The binder, an antibody Fv, covered a mostly helical face of a RelE/StbE replicon stabilization toxin from a Candidatus Saccharibacteria bacterium, along with neighbouring strand and loop residues. All structures and binding effects described here were model predictions, and experiments might show something different.

Target sequence: MKAKLVFTKKAQKELGRLDAQTRKRIAIKLQYYLEQEKPLEHARPLVHSSLGSFRFRVGHYRIAFDKEGSKYVVVSVIHRKNAYKK

Starting design: VH: QVHLVQSGSELKKPGASVKVSCKASGYKIANLEMKWVRQAPGQGLEWMGWIFEFLGDQAYAQGFTGRFVFSLDTSVDTAFLEISSLKTEDTGIYYCATTMLKKGPDDDDYEIDEDVWGRGTLVTVSS VL: QSVLTQPPSASGTPGQSVNISCSGSSSIIRGNDFYWYQQLPGTAPKLLIYRNNKRASGVPDRFSGSKSDTSASLAISGLRSEDEADYYCATELKGSGRTLFGGGTKLTVL

The two are predicted to dock like this:
Amino acid sequence: MKAKLVFTKKAQKELGRLDAQTRKRIAIKLQYYLEQEKPLEHARPLVHSSLGSFRFRVGHYRIAFDKEGSKYVVVSVIHRKNAYKK
Amino acid sequence: QVHLVQSGSELKKPGASVKVSCKASGYKIANLEMKWVRQAPGQGLEWMGWIFEFLGDQAYAQGFTGRFVFSLDTSVDTAFLEISSLKTEDTGIYYCATTMLKKGPDDDDYEIDEDVWGRGTLVTVSS
Amino acid sequence: QSVLTQPPSASGTPGQSVNISCSGSSSIIRGNDFYWYQQLPGTAPKLLIYRNNKRASGVPDRFSGSKSDTSASLAISGLRSEDEADYYCATELKGSGRTLFGGGTKLTVL
């Protein structure tokens, strides 16, 4: 069974502020990661972060998420220039 | 290839409603960002917004946040634009459109595979 | 009024070159990628140029795009009668996710 991806309202707003082609690139890459046998092998664990437990990388963007069973909850989408917060 | 087939012309009176359809083939509509664009007679193109099921979200341009509603029926791969309380100034051609990307680098170096438009649906609102 | 300004019309004779401008504030032009669409009479728009200067698939190399600090430009060399159409610039604003279209330019080939 494939993992399910959902977005918080915050993440949706962050995606909506991007140009359409960047949104599309992020969507395509997230679909690819979630189709893998072990999606978390493509993610960086985050320690002591309020932005989520894990992070995918898509180009210049960092996609923070929490895993809730088979559900991946995207909590933020930020450009790497703004990703140095803890 | 992706194709977008739009519903036929509509003739309506002011105050009525209309629902324009846009059926996708060659790709699942849930994975497409579907844009809507209006063109009034003899006028330019106006971006109306987008709907993208994968993100569970949609956005409307300023001026299209009231009487205009985007929706999808993913079971038949069809997008809809509904316009309520029609006004004569709603007369125009309504396009659905989407862009398909080639696989490529993850950075800002994308390539477009297809830019796909429906043929447009003429909506005429006349007393 | 459109935030992106195009001349309402342009003309040329077969074999000539023509440029169509798309002007706006420096922050809009410098900050965003530009697209050009061709709309033949009675048809849907067709993408010609994306990312300022990349040709879409199947677009002849006599169409080219460029960008300066205050404008984007579409150049058409070797004009042909089939190039008679409306041309629109567009951009997708990175800060708001909105699309802007220019007002359009009607190109006549005499």

Numbering runs sequentially along each chain. Residues marked VH or VL belong to the binder, and unmarked ones to the target.

The first mutant had phenylalanine in place of VL Glu92, and its predicted hold on the target was far looser than the starting design's. The glutamate had sat near the like charge of Asp19, but it had also packed against Ala20 and hydrogen-bonded to that residue's backbone. Phenylalanine touched only Asp19, so the lost contacts probably outweighed any relief from repulsion.

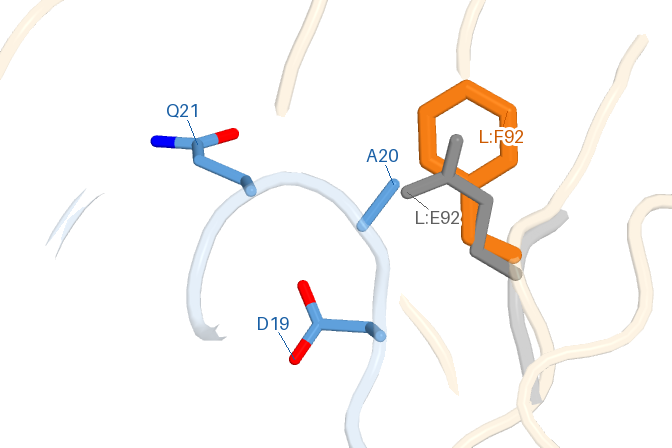
Phenylalanine (orange) in place of VL Glu92 (gray), with target residues Asp19, Ala20 and Gln21 in blue. These views use one predicted model apiece and draw its polar contacts as dashes; the text follows the consensus of the predictions, so the two can differ.

With tyrosine in place of VH Phe54 and serine in place of VH Asp107, the Fv was predicted to bind far worse than the starting design. The phenylalanine had lain against Leu5, Ala27, Leu30 and Gln31, a largely nonpolar patch that might not welcome a hydroxyl. The aspartate had contacted Arg25 and His60. The mutant could not be placed reliably on the target, leaving its new contacts unknown.

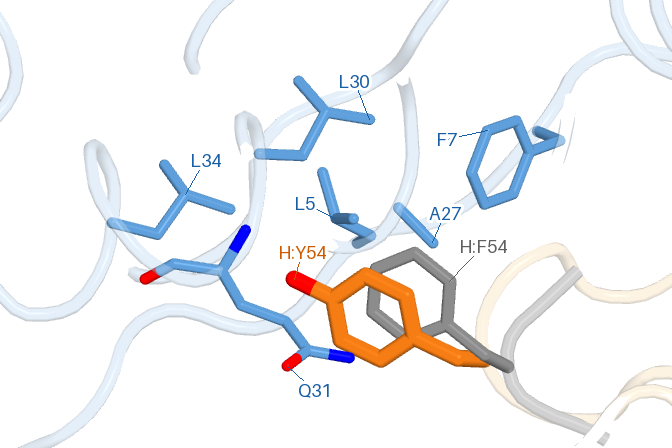
Tyrosine in place of VH Phe54, near Leu5, Ala27, Leu30 and Gln31.

Given tyrosine in place of VH Asn31 and histidine in place of VL Glu92, the modelled complex was far less stable. The original side chains had hydrogen-bonded to Gln31 and the Ala20 backbone, respectively. No dependable binding geometry emerged, although the first mutant made the loss of the glutamate a plausible cause.

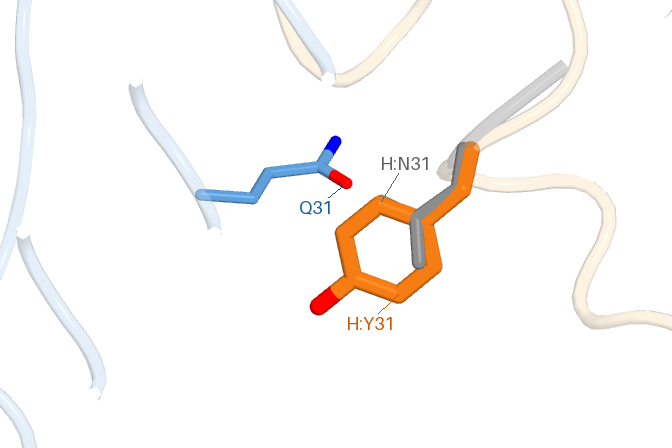
Tyrosine in place of VH Asn31, overlaid on the earlier pose beside Gln31.

Tyrosine in place of VH Phe52, together with tyrosine in place of VL Gly97, sent predicted affinity sharply down. The phenylalanine had rested on Ala27, and the glycine had made a backbone-to-backbone hydrogen bond with Arg17. The mutant's position was too uncertain to separate the effects of the swaps.

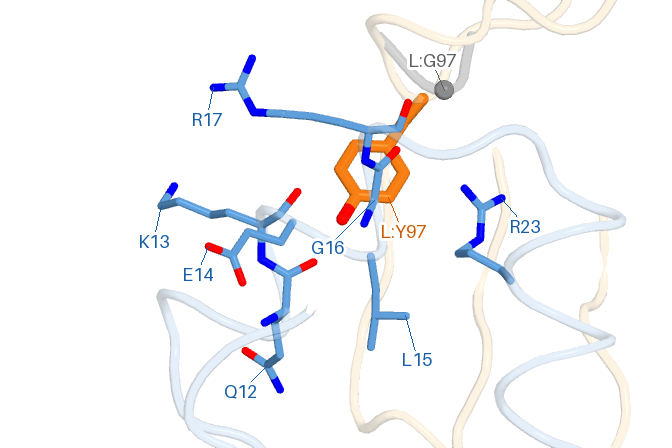
Tyrosine in place of VL Gly97, overlaid on the earlier pose near Gly16, Arg17 and Arg23.

Isoleucine in place of VL Gly97 gave a far looser computed hold than the best design so far, still the starting one. Again there was no trustworthy pose. Glycine lets backbones approach closely and adopt unusual angles, so a branched side chain may have crowded or distorted the CDR-L3 contact with Arg17.

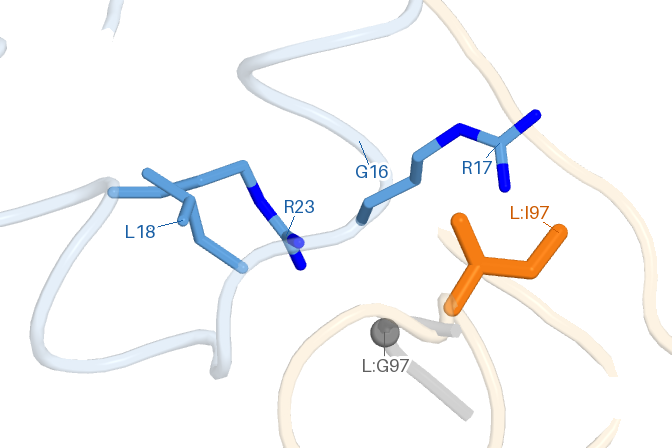
Isoleucine in place of VL Gly97, overlaid on the earlier pose near Gly16, Arg17 and Leu18.

A mutant with glutamate in place of VH Gly56 and serine in place of VH Asp107 was expected to bind about as well as the best design so far, and was not carried forward. Glutamate kept the glycine's backbone bond to Gln12, packed against Phe7 and hydrogen-bonded to the Phe7 backbone. Serine kept the backbone bond to Arg25 but gave up His60. Gains and losses may have cancelled. Because the serine was tolerated here, the tyrosine at VH 54 became the likelier problem in the second mutant.

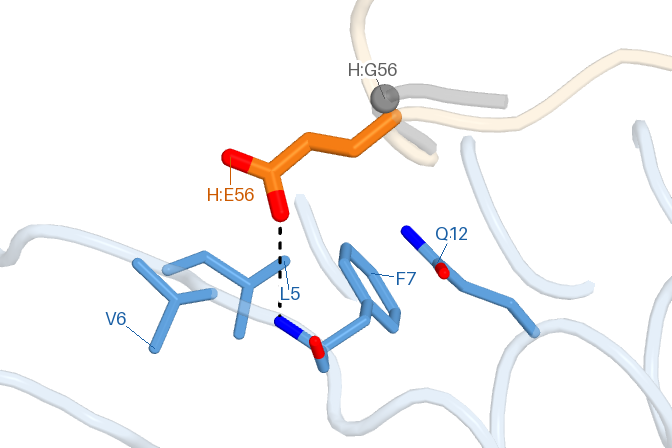
Glutamate in place of VH Gly56, with Leu5, Val6, Phe7 and Gln12.

Methionine in place of VH Leu55 and glutamine in place of VH Asp108 made for a far less stable predicted complex. The leucine had packed against Phe7 and Leu15, while the aspartate had formed a salt bridge with Arg25 that neutral glutamine could not reproduce. Without a credible pose, neither swap could be singled out.

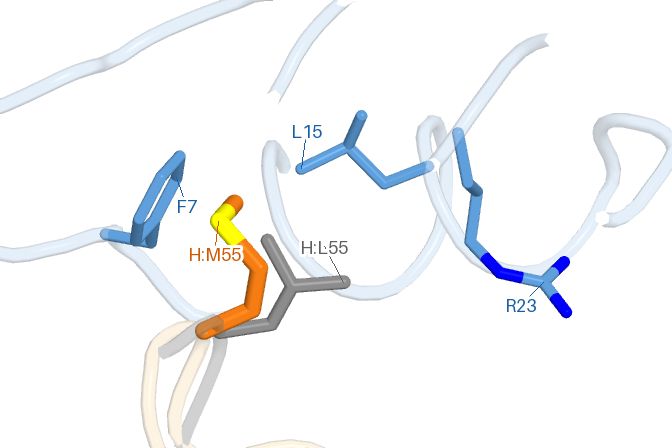
Methionine in place of VH Leu55, overlaid on the earlier pose by Phe7, Leu15 and Arg23.

With glutamine in place of VH Leu101, computed affinity fell. Leucine had packed against Lys24 and Ile28, whereas glutamine reached only Ile28. The binder also shifted, gaining a hydrogen bond to Glu35 but losing the Arg23 contacts of VH Glu33 and VH Trp50. The nonpolar side chain in CDR-H3 seemed to help keep the Fv seated.

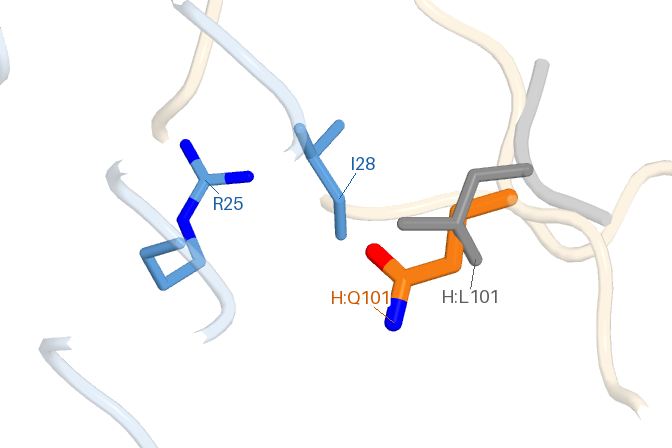
Glutamine in place of VH Leu101, near Arg25 and Ile28, with the old binder overlaid on the new pose.

Valine in place of VH Gly56 loosened the modelled hold. The backbone bond to Gln12 survived, but the short, branched side chain added no contact, unlike the longer glutamate. Neighbouring VH Leu55 traded its own bond to Gln12 for packing on Arg23 and Ala27. That had also happened with glutamate, so it did not by itself explain the decline.

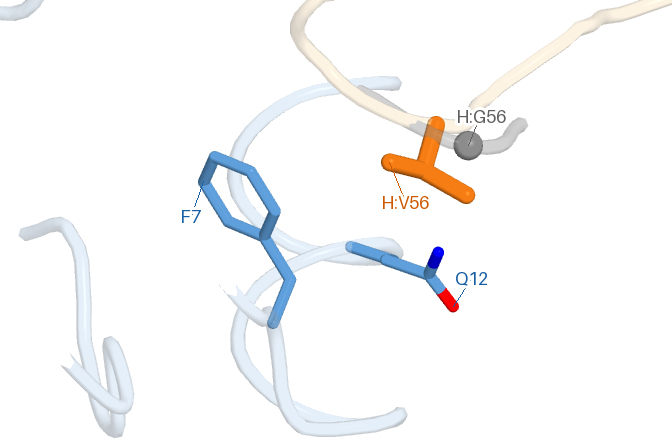
Valine in place of VH Gly56, beside Phe7 and Gln12.

With tyrosine in place of VH Asn31 and glutamine in place of VH Gly56, the Fv was predicted to bind better, and this mutant became the best design so far. Tyrosine packed against Gln31, where asparagine had made a hydrogen bond. Glutamine kept the backbone bond to Gln12, lay against Phe7 and hydrogen-bonded to the backbone of Leu5. A long polar side chain appeared to suit this strand, but neither swap was tried alone, so the credit stayed with the pair. Both were carried forward.

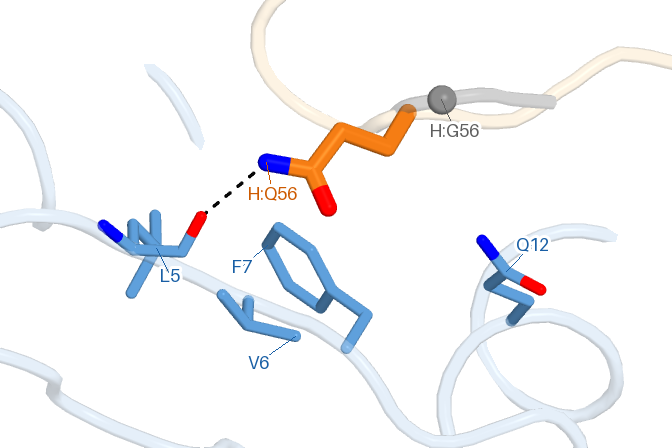
Glutamine in place of VH Gly56, with Leu5, Val6, Phe7 and Gln12.

On that background, methionine in place of VH Leu55 left the computed complex far less stable. Leucine had been touching Phe7, Leu15, Arg23 and Ala27. Methionine lost Phe7 and Ala27, though the backbone bond to Gln12 returned. The slimmer, more flexible chain probably filled this hydrophobic site less well.

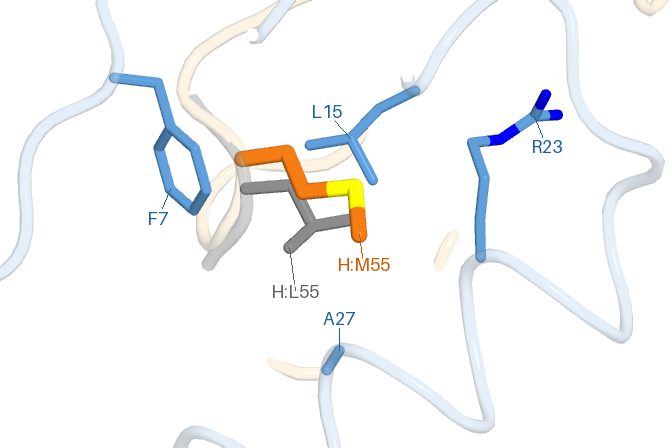
Methionine in place of VH Leu55, among Phe7, Leu15, Arg23 and Ala27.

Methionine in place of VH Phe54 lowered predicted affinity relative to the best design so far. It preserved the packing on Ala27, Leu30 and Gln31 but no longer reached Leu5. The broad ring was apparently better at spanning the patch from helix to strand.

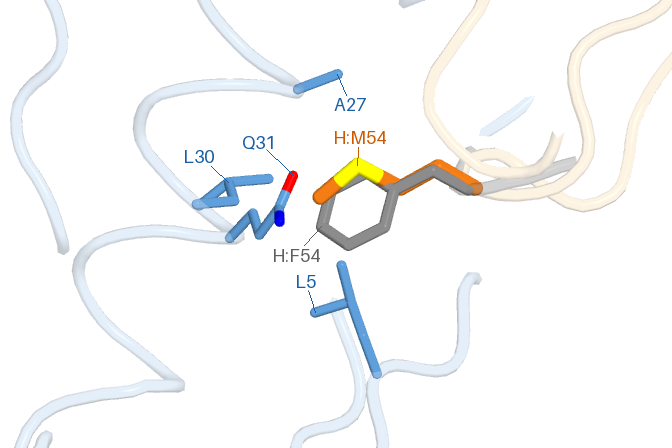
Methionine in place of VH Phe54, with Leu5, Ala27, Leu30 and Gln31.

Valine in place of VH Gln56 and tryptophan in place of VL Gly97 gave a far looser expected hold. Valine could not make glutamine's side-chain bond to Leu5, and tryptophan added bulk where glycine had met Arg17. No pose was convincing, but both swaps resembled earlier unfavorable ones.

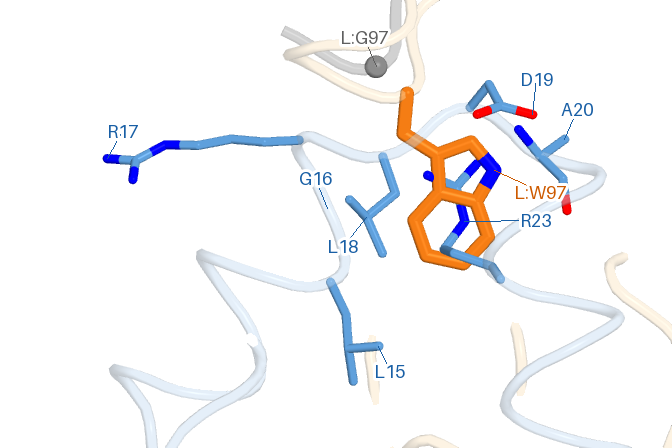
Tryptophan in place of VL Gly97, overlaid on the earlier pose near Gly16, Arg17 and Arg23.

With aspartate in place of VH Glu33, the mutant was predicted to bind far worse. The glutamate had packed against Ala20 and formed a salt bridge with Arg23. Aspartate carries the same charge on a shorter chain and may have fallen short of the arginine, though the structure was too uncertain to confirm this.

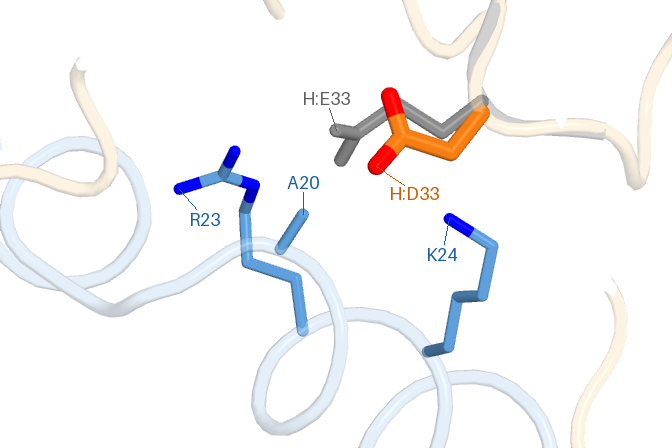
Aspartate in place of VH Glu33, overlaid on the earlier pose by Ala20, Arg23 and Lys24.

Lysine in place of VL Glu92 made the modelled complex far less stable, with no reliable placement on the target. A positive charge might have seemed a natural partner for Asp19. However, lysine cannot accept a hydrogen bond from the Ala20 backbone as glutamate could, and it may also have been repelled by nearby Arg23.

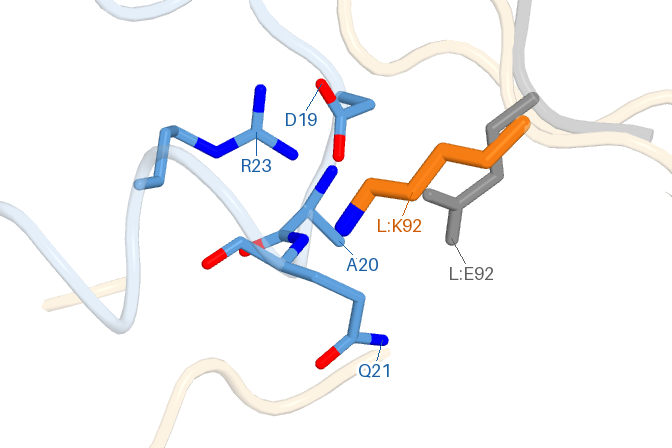
Lysine in place of VL Glu92, overlaid on the earlier pose near Asp19, Ala20 and Arg23.

Phenylalanine in place of VH Leu55 raised computed affinity, and this mutant became the best design so far. The ring kept leucine's contacts with Phe7, Leu15, Arg23 and Ala27 and extended to Ile26. The backbone bond to Gln12 returned, while VH Gln56 stopped packing against Phe7. Since that bond had also returned with methionine, fuller hydrophobic packing was the likelier source of the gain.

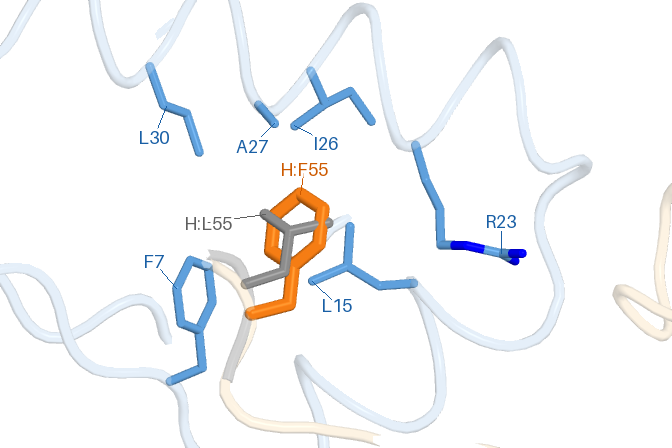
Phenylalanine in place of VH Leu55, among Phe7, Leu15, Arg23, Ile26 and Ala27.

With aspartate in place of VL Leu93 and serine in place of VL Gly95, the predicted hold was neither firmer nor looser, and the swaps were not kept. Position 93 of VL only grazed Arg17 before and after. Serine lost the glycine's backbone bond to Arg17, while VH Asp108 gained a salt bridge with Arg25, possibly offsetting it.

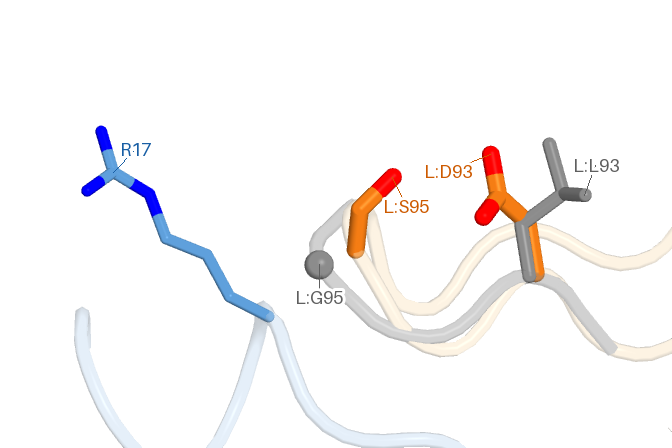
Aspartate in place of VL Leu93 and serine in place of VL Gly95, beside Arg17.

The best design overall carried tyrosine in place of VH Asn31, phenylalanine in place of VH Leu55 and glutamine in place of VH Gly56. It was predicted to bind far better than the starting design, through a confidently modelled interface.

Final design: VH: QVHLVQSGSELKKPGASVKVSCKASGYKIAYLEMKWVRQAPGQGLEWMGWIFEFFQDQAYAQGFTGRFVFSLDTSVDTAFLEISSLKTEDTGIYYCATTMLKKGPDDDDYEIDEDVWGRGTLVTVSS VL: QSVLTQPPSASGTPGQSVNISCSGSSSIIRGNDFYWYQQLPGTAPKLLIYRNNKRASGVPDRFSGSKSDTSASLAISGLRSEDEADYYCATELKGSGRTLFGGGTKLTVL

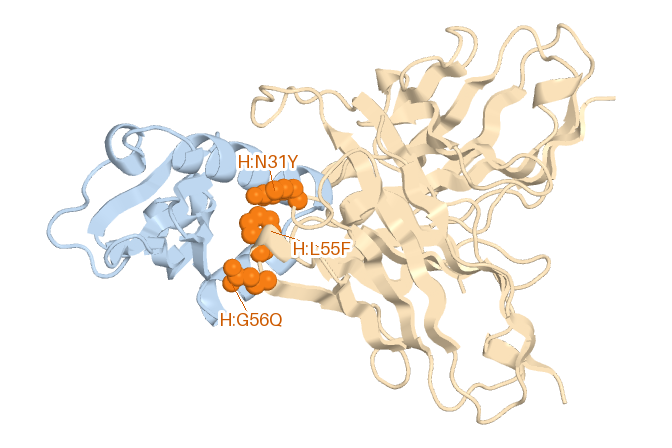
The final complex, with the target in pale blue, the binder in pale orange and the changed side chains as orange spheres.

For this target, the predictions favored phenylalanines at VH 54 and VH 55 in CDR-H2, covering the nonpolar surface of Leu5, Phe7, Leu15, Ile26, Ala27 and Leu30. They also favored glutamine at VH 56, reaching the strand backbone, in combination with tyrosine at VH 31 against Gln31. The residues worth keeping were VH Glu33 for Arg23, VH Leu101 for Lys24 and Ile28, VL Glu92 for the Ala20 backbone, and VL Gly97 for the close approach to Arg17. They argued against methionine at VH 54 or VH 55, valine at VH 56, a shorter acid at VH 33, glutamine at VH 101 and bulk at VL 97, and against replacing VL Glu92 merely because it sat near a like charge.